# Fitting an antibody to a charged surface of diamine N-acetyltransferase

This site on diamine N-acetyltransferase from Pseudomonadota posed a problem of mixed chemistry: an antibody had to accommodate acidic, aromatic and basic side chains spread over helices and an adjoining loop. All structures and binding effects described here were computed by a predictive model, not measured at the bench.

Target sequence: MPLAKKRSRTASSKAAAAAPAGKAAAARGQRIRPVEAEDLDQVIAIDTEITGIEKVDYWYELFHRYGLRSNQQRLFLVAEDEGVLQGYIIGEVRDWEFGSPPCGWVFGINVRPETREGGIGSKLLDAICVGFKRAGVTKVRTMLARDNGLIMSFFRSQGMMAAPFIALERDLD

Starting antibody Fv: VH: QVQLVQSGAEVKKPGASVKVSCKAFGYTFTKYVMHWVRQAPGQGLEWVGWIILEVGFAKYAQKFQGRVTMTRDTSISTAYMELSRLRSDDTAVYYCAREKTIGGPSALDVWGQGTMVTVSS VL: DIQMTQSPSSVSASVGDRVTIACRASQDVENDLNWYQQRPGKAPQLLIYAADNLESGVPSRFSGSGSGTDFTLTINSLQPEDFATYYCQQYEYSPWTFGGGTKLEIK

Predicted starting complex, target first:
Amino acid sequence: MPLAKKRSRTASSKAAAAAPAGKAAAARGQRIRPVEAEDLDQVIAIDTEITGIEKVDYWYELFHRYGLRSNQQRLFLVAEDEGVLQGYIIGEVRDWEFGSPPCGWVFGINVRPETREGGIGSKLLDAICVGFKRAGVTKVRTMLARDNGLIMSFFRSQGMMAAPFIALERDLD
Amino acid sequence: QVQLVQSGAEVKKPGASVKVSCKAFGYTFTKYVMHWVRQAPGQGLEWVGWIILEVGFAKYAQKFQGRVTMTRDTSISTAYMELSRLRSDDTAVYYCAREKTIGGPSALDVWGQGTMVTVSS
Amino acid sequence: DIQMTQSPSSVSASVGDRVTIACRASQDVENDLNWYQQRPGKAPQLLIYAADNLESGVPSRFSGSGSGTDFTLTINSLQPEDFATYYCQQYEYSPWTFGGGTKLEIK
């Protein structure tokens, strides 16, 4: 069987840490569910607040692929509280890339700054990991900016550790 | 029964616009993506674009960008495609087709009957 | 854009024959490939989805196979109603693209 199966993905991992200390918010009932079309305005708003860039076309194309065409290998989940989105997570199964056994790859995670102390990031990660387990993979991976200490602390608190890989890049003409 | 019914044939002059309608019956209109596909006489199928009916966001094939607009009226379960600055090579049958997603797989499972648009002087 | 190449562009066959139609994608589309049948003067109809799944109501003489870049539609024991044009279509990448069609004619 040739090892020719390759999925090209342009989105990189993005994650946000829990809100600053000092806010004692009451626990709220969040629902974790697949993304729906009506969520996209709020997804775009969350991303824009964090990145400063509004990417409408990008998010609707991502929704079509990972929301409408979701399956055991493509997952786009949201956390919502009575219609108000609190955060989202996106990932997919990656098969035999660079000879690596299949894994779950998280390439997007964001939580509203105002609600970070509610454990929403943890709930989103747990939910997508359930989906990856159903797909038959036993490992989840992600990538983050080196200088993002808050997101690093979040992922380490979830049991994620440095993988035996390094990221390399080169400019193209 | 699930059905898409399109507006009738149109004859237009070059430079005009045409707006084709596609009314849905027998299912929840807004839960689906609607596609538009055209077929010139004696030719194959050409994808024009899709619209997410719940929210109205549309994506078009590059060759139609700037000349096509897809819209809908959810109160009457009707999708529309408008093509402007018509040319003779826009002469084709225009189909609406529903995208059905089944836990990952997607297909155009219900098609309208087609609307012939003829562009001639 | 993903180019979808069908072969042959036309084929003549008799009732009862077995016919195969090939579809090649310019890039790996996994199993994200559909087949449609279009009878003269009619809209296309979905025949097979996700490479090898028969749509409800489609006769079992139709079957699909393949993955990656190479796909095949097979019709066993042709019937008079099978003389039509067949299109493959990929949905792995936007924009969705169709093959050029294969016209199946009665000999």
């Amino acid at each position: 069987m040739p090892l020719a199966k390759k999925r090209s993905r342009t989105a990189s991992s993005k994650a946000a840490a829990a809100a600053p200390a000092g806010k004692a918010a009451a626990a709220r009932g969040q629902r974790i569910r697949p993304v729906e079309a009506e969520d996209l305005d709020q997804v775009i708003a969350i991303d824009t607040e964090i990145t400063g860039i509004e990417k409408v076309d990008y998010w609707y194309e991502l929704f079509h692929r990972y929301g409408l065409r979701s399956n055991q290998q493509r997952l786009f989940l949201v956390a919502e509280d009575e219609g108000v989105l609190q955060g989202y997570i996106i990932g997919e199964v990656r098969d035999w890339e660079f000879g690596s056994p299949p894994c779950g790859w998280v390439f997007g995670i964001n939580v509203r700054p105002e609600t970070r102390e509610g454990g929403i990031g943890s709930k989103l990660l747990d939910a997508i990991c359930v989906g990856f387990k159903r797909a038959g993979v036993t490992k989840v991976r992600t990538m983050l900016a080196r200088d993002n200490g808050l997101i690093m602390s979040f992922f380490r608190s979830q049991g994620m550790m440095a993988a035996p890989f390094i990221a390399l890049e080169r400019d193209l003409d | 029964q699930v059905q898409l019914v399109q507006s009738g044939a149109e004859v237009k002059k070059p430079g005009a616009s045409v707006k084709v309608s596609c009314k849905a019956f027998g299912y929840t209109f807004t839960k689906y993506v609607m596609h538009w596909v055209r077929q010139a006489p004696g030719q194959g199928l050409e994808w024009v674009g899709w619209i997410i009916l719940e929210v109205g966001f549309a994506k078009y094939a590059q060759k139609f960008q700037g000349r096509v607009t897809m819209t809908r009226d959810t109160s009457i379960s009707t999708a529309y495609m408008e093509l402007s600055r018509l040319r003779s090579d826009d002469t084709a049958v225009y189909y609406c087709a529903r995208e059905k997603t089944i836990g990952g797989p997607s297909a155009l499972d219900v098609w309208g009957q087609g609307t012939m648009v003829t562009v001639s002087s | 854009d993903i180019q979808m190449t069908q072969s042959p562009s036309s084929v003549s066959a008799s009732v009862g024959d077995r016919v195969t139609i090939a579809c090649r994608a310019s890039q790996d589309v996994e199993n994200d490939l559909n087949w449609y049948q279009q009878r003269p003067g009619k809209a296309p109809q979905l025949l097979i989805y996700a490479a090898d799944n028969l749509e409800s109501g489609v006769p079992s003489r139709f079957s699909g196979s393949g993955s990656g870049t190479d796909f095949t539609l097979t019709i066993n024991s042709l019937q008079p109603e099978d003389f039509a044009t067949y299109y493959c279509q990929q949905y792995e990448y936007s924009p969705w693209t169709f093959g050029g069609g294969t016209k199946l004619e009665i000999k």

Residues were numbered sequentially along each chain. Each mutant was built on and compared with the parent sequence, the best design at that point, and its edits were discarded unless noted.

## CDR-H2 and the acidic helices

Heavy-chain F57M with K59E made the modelled interaction much weaker. Phe57 had rested against target Val56, Asp57 and Tyr60, while Lys59 had formed a salt bridge with target Glu61. No reliable pose emerged, so lost aromatic packing and charge repulsion were only plausible causes.

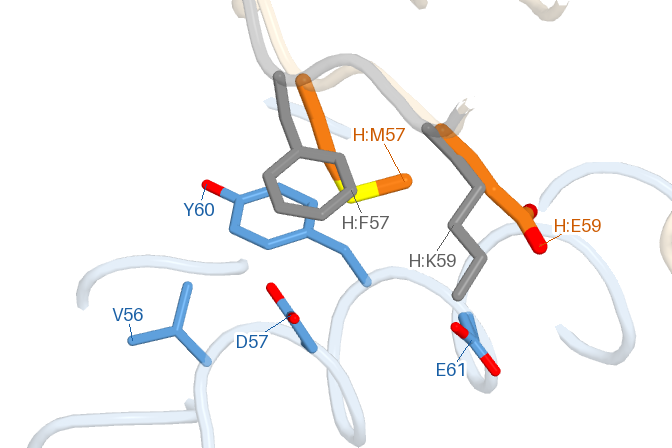
Heavy-chain F57M and K59E laid onto the parent pose, with old side chains gray, new ones orange, and target Val56, Asp57, Tyr60 and Glu61 blue. Dashes in these pictures mark polar contacts in a single prediction; the discussion ignores those that don't recur across predictions.

Heavy-chain E54K with F57Y was predicted to be highly advantageous. Glu54 had sat near the like charge of target Glu38, whereas Lys54 formed a salt bridge with it. Tyr57 preserved the ring's contacts and added a hydrogen bond to target Asp57. Better charge matching probably helped, although neither edit was tested alone. Both entered the parent sequence.

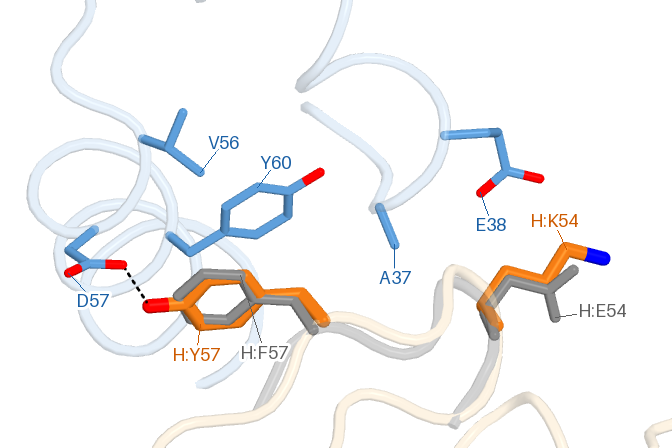
Heavy-chain E54K and F57Y beside target Glu38, Asp57 and Tyr60.

With heavy-chain Y57I and light-chain Y91W, the modelled interaction became far weaker. The two tyrosines had met target Tyr60 and Arg69, respectively. Removing one ring or enlarging the other may have spoiled the fit, but the pose was too uncertain to tell.

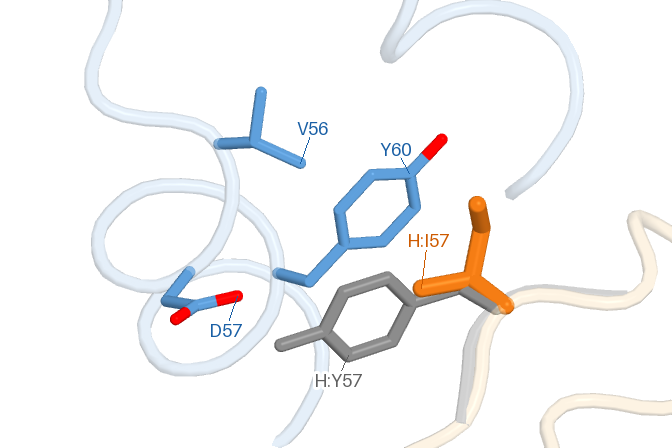
Heavy-chain Y57I laid onto the parent pose near target Val56, Asp57 and Tyr60.

Heavy-chain K54H plus light-chain A50L was predicted to be severely damaging. His54 still touched target Ala37 and Glu38, but the salt bridge vanished and the antibody shifted. Light-chain position 50 made no lasting contact either way, suggesting that mostly neutral histidine was a poor substitute for lysine.

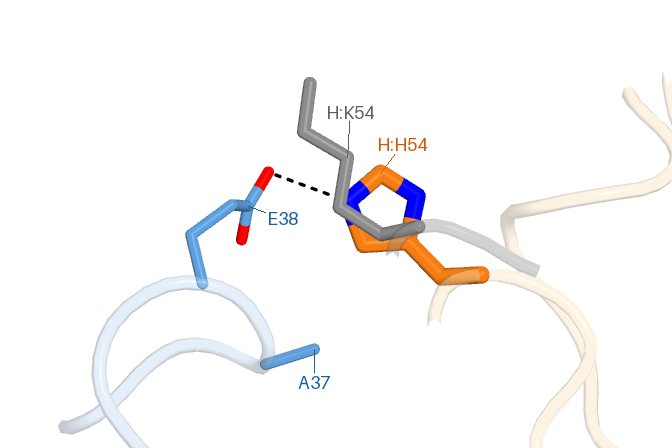
Heavy-chain K54H beside target Ala37 and Glu38.

## The stretch from target Phe63 to Arg74

Combining heavy-chain G103N with light-chain Y91A weakened the modelled interaction. Gly103 had grazed target Ser70 and Asn71, while Asn103 made a backbone hydrogen bond with target Leu68 in a shifted pose. Ala91 bonded to target Arg69 through its backbone but lacked tyrosine's packing there, a loss the new bonds may not have repaid.

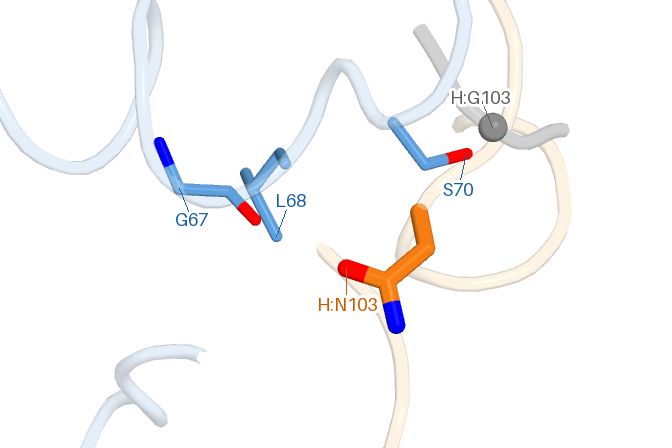
Heavy-chain G103N near target Leu68 and Ser70, with the parent overlaid on the new pose.

Heavy-chain I52Y with K54H was predicted to be very damaging. Ile52 had nestled against target Tyr60 and Phe63, and Lys54 had paired with target Glu38. The mutant could not be placed reliably, though crowding by tyrosine might have compounded the lost charge.

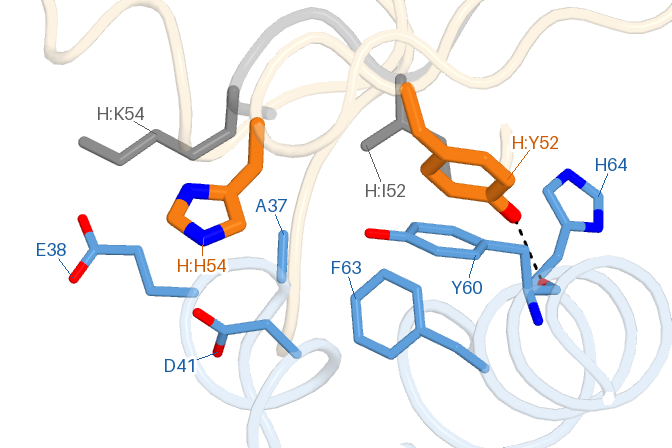
Heavy-chain I52Y and K54H with target Glu38, Tyr60 and Phe63.

Light-chain N31R and D32Y left the modelled interaction much weaker. Position 31 had no stable contact before or after. Tyr32 reached target Asn71 and Arg74 as the pose moved, but gave up aspartate's salt bridge to target Arg69. This basic patch seemed to prefer an acidic partner.

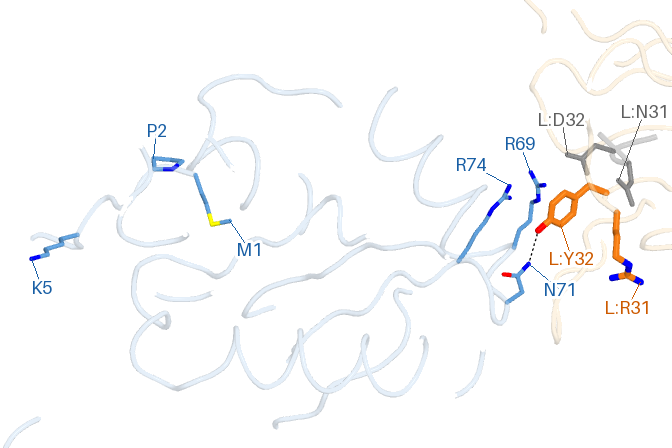
Light-chain N31R and D32Y with target Arg69, Asn71 and Arg74.

Heavy-chain P105A with light-chain S94Y made the modelled interaction stronger. Neither original residue had a steady contact; Ala105 now brushed target Arg69, and Tyr94 brushed target His64. Heavy-chain Thr101 also traded packing on target Arg69 for a hydrogen bond to the backbone of target Leu68, perhaps because removing proline let the loop settle. Both edits joined the parent sequence.

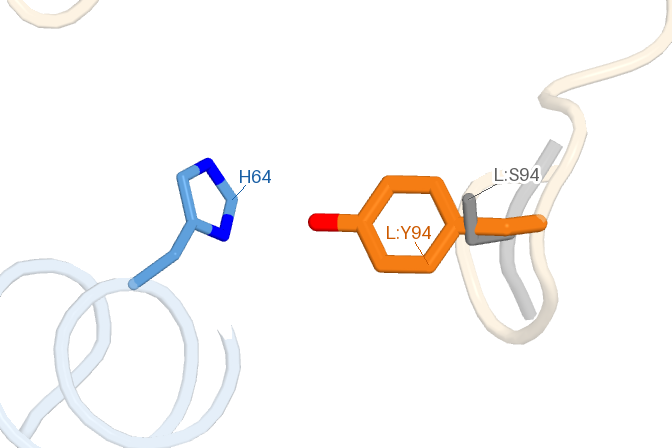
Light-chain S94Y near target His64, with the parent overlaid on the new pose.

## Target Tyr60, CDR-H3 and the light-chain rim

Heavy-chain Y57L and light-chain Y94F were together predicted to be damaging. In a shifted pose, Leu57 touched target Leu40 and Tyr60 but lost tyrosine's contacts with target Val56 and Asp57. Phe94 lay against target Glu61 and His64, which apparently did not compensate for the missing heavy-chain ring.

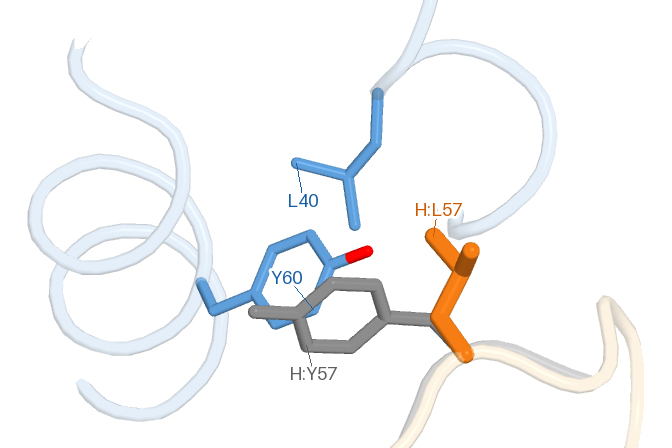
Heavy-chain Y57L near target Leu40 and Tyr60, with the parent overlaid on the new pose.

Heavy-chain G103D with light-chain N31D was predicted to be tolerated, with little net change. Asp103, like glycine, only skimmed the target loop. Asp31 gained contact with target Lys6 and a salt bridge to target Arg9, so an extra ion pair did not guarantee improvement.

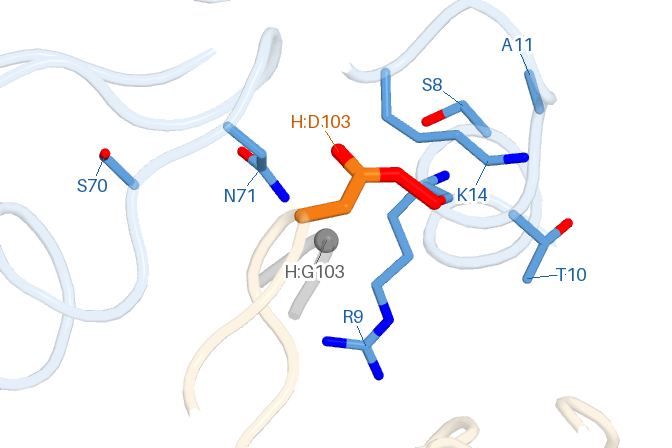
Heavy-chain G103D with target Ser8, Ser70 and Asn71.

The modelled interaction weakened sharply with heavy-chain T101M and G104E. Met101 stayed against target Leu68 but lost threonine's hydrogen bond. Glu104 kept glycine's backbone bonds to target Arg69 and Arg74 and added a bond to target Asn71, yet the pose moved. Either the lost hydroxyl or the added bulk could have been responsible.

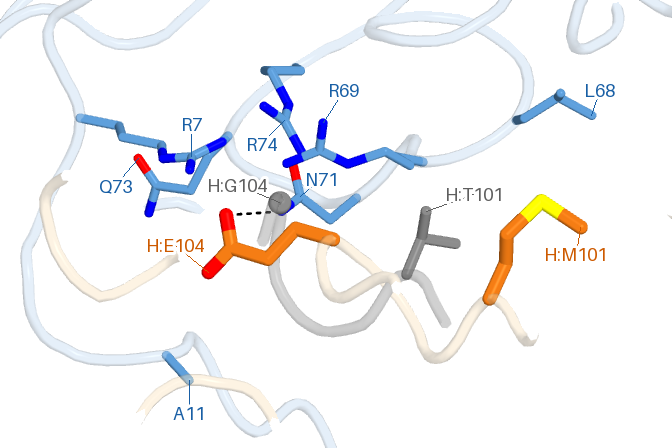
Heavy-chain T101M and G104E with target Leu68, Arg69, Asn71 and Arg74.

Light-chain D28T and E30M left the modelled interaction essentially unchanged. Neither position engaged the target consistently before or after, which probably made these acids dispensable.

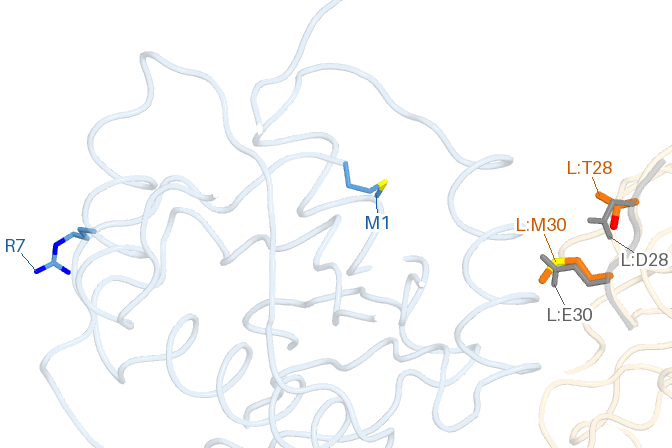
Light-chain D28T and E30M with target Met1 and Arg7.

Heavy-chain G103W plus G104S was predicted to be strongly damaging. Trp103 reached target Ala15, Ala18 and Asn71, while Ser104 kept the backbone bond to target Arg69 but lost that to Arg74. The antibody shifted, and heavy-chain Thr101 lost its hydrogen bond. The loop may have depended on glycine's small size or flexibility.

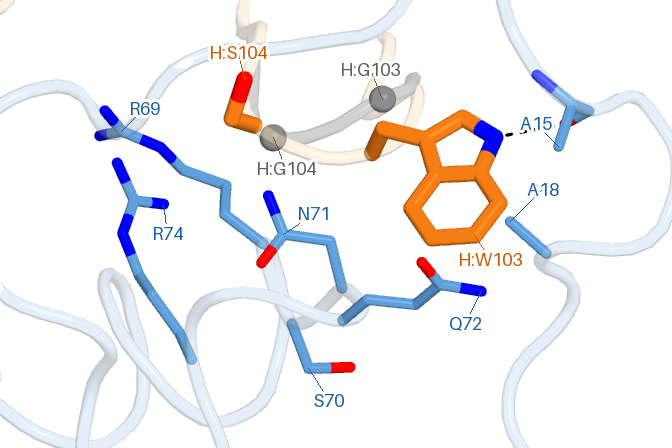
Heavy-chain G103W and G104S near target Ala15, Arg69 and Arg74, with the parent overlaid on the new pose.

Heavy-chain T101Q with G103P gave a weaker modelled interaction. Gln101 lost threonine's hold on target Leu68, and Pro103 only grazed target Arg69 and Ser70 in an altered pose. This again suggested a role for the short hydroxyl side chain, although proline could also have distorted the loop.

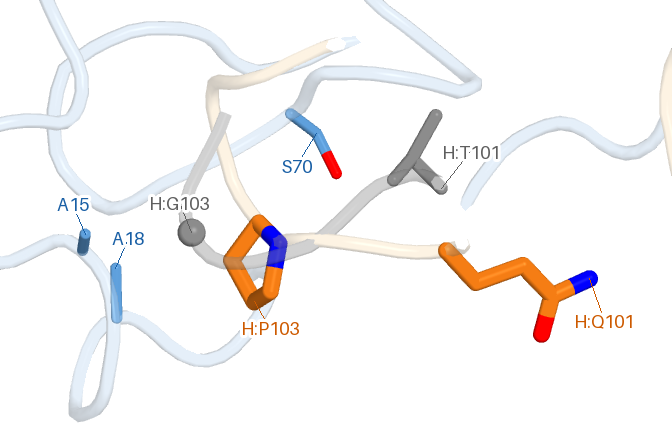
Heavy-chain T101Q and G103P with target Ala15, Ala18 and Ser70, the parent overlaid on the new pose.

## Around target Asp57 and Glu61

Heavy-chain Y57F and I102L were predicted to be tolerated, with no clear gain or loss despite a shifted pose. Position 102 remained without steady contacts. Phe57 lost the hydrogen bond but lay against target Val56, Asp57 and Tyr60, suggesting that the ring mattered more than its hydroxyl.

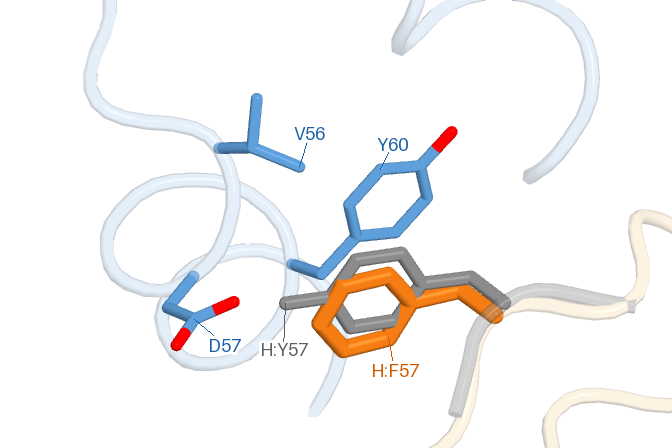
Heavy-chain Y57F beside target Val56, Asp57 and Tyr60.

Pairing heavy-chain K59E with light-chain N53P weakened the modelled interaction. Glu59 replaced a salt bridge to target Glu61 with a negative charge near both that residue and target Asp57. Light-chain position 53 had no regular partner in either form, making repulsion the likelier cause.

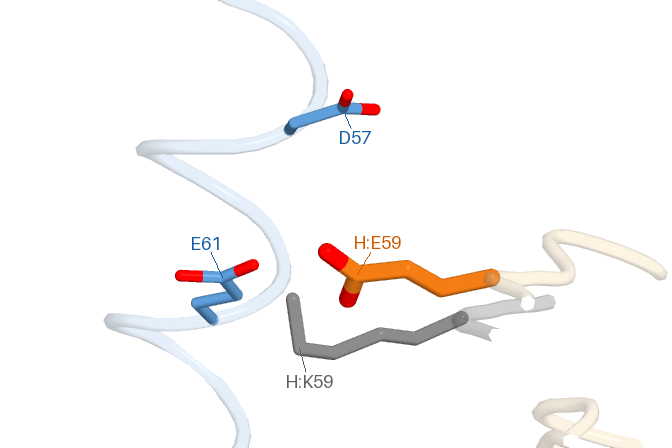
Heavy-chain K59E beside target Asp57 and Glu61.

With heavy-chain V55I and light-chain Y94F, the modelled interaction stayed about the same. Ile55 extended valine's contact with target Ala37 to Glu38 and Tyr60, and Phe94 met target Glu61 and His64 more fully than tyrosine had. The contacts did not explain why this extra packing brought no gain.

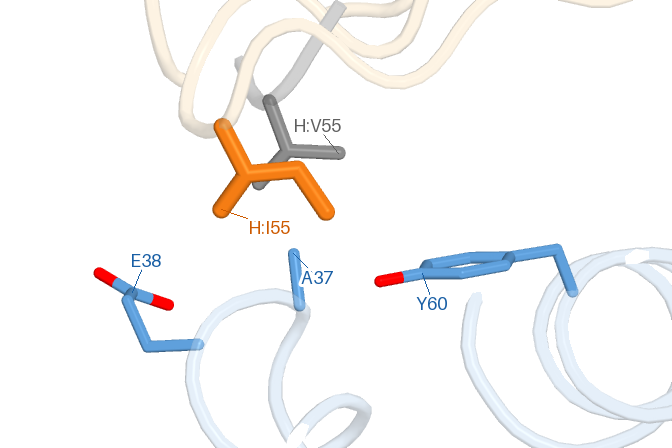
Heavy-chain V55I beside target Ala37, Glu38 and Tyr60.

## The whole interface

The best design carried heavy-chain E54K, F57Y and P105A with light-chain S94Y. Its interface was confidently predicted, and its modelled interaction was far stronger than that of the starting antibody.

Final antibody Fv: VH: QVQLVQSGAEVKKPGASVKVSCKAFGYTFTKYVMHWVRQAPGQGLEWVGWIILKVGYAKYAQKFQGRVTMTRDTSISTAYMELSRLRSDDTAVYYCAREKTIGGASALDVWGQGTMVTVSS VL: DIQMTQSPSSVSASVGDRVTIACRASQDVENDLNWYQQRPGKAPQLLIYAADNLESGVPSRFSGSGSGTDFTLTINSLQPEDFATYYCQQYEYYPWTFGGGTKLEIK

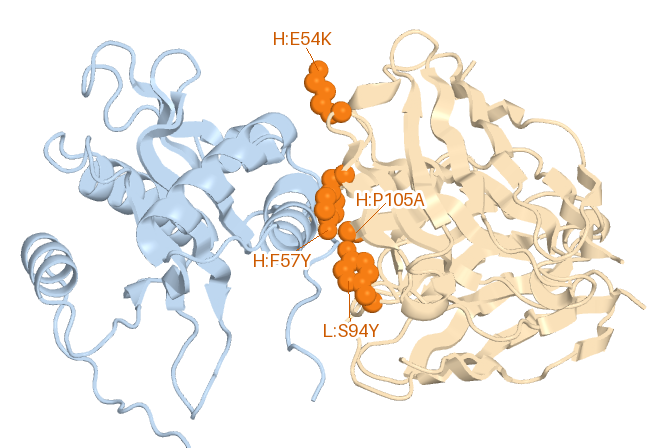
The final complex, with the target pale blue, the antibody pale orange and side chains differing from the start as orange spheres.

On the target's acidic side, the predictions favored lysines at heavy-chain 54 and 59, facing target Glu38 and Glu61, although only Lys59 retained its salt bridge in the final model. They also favored tyrosine or phenylalanine at heavy-chain 57, against target Tyr60. On the basic side, they favored light-chain Asp32 and Tyr91 at target Arg69, with heavy-chain Thr101 bonding to target Leu68 and heavy-chain Gly104 offering its backbone to the arginines. Heavy-chain Ala105 and an aromatic residue at light-chain 94 were favored as a pair.

Because edits came in pairs, each preference remained an inference. Taken together, the predictions argued against placing acids opposite the acidic helices, removing the ring at heavy-chain 57, or enlarging heavy-chain 101 and 104.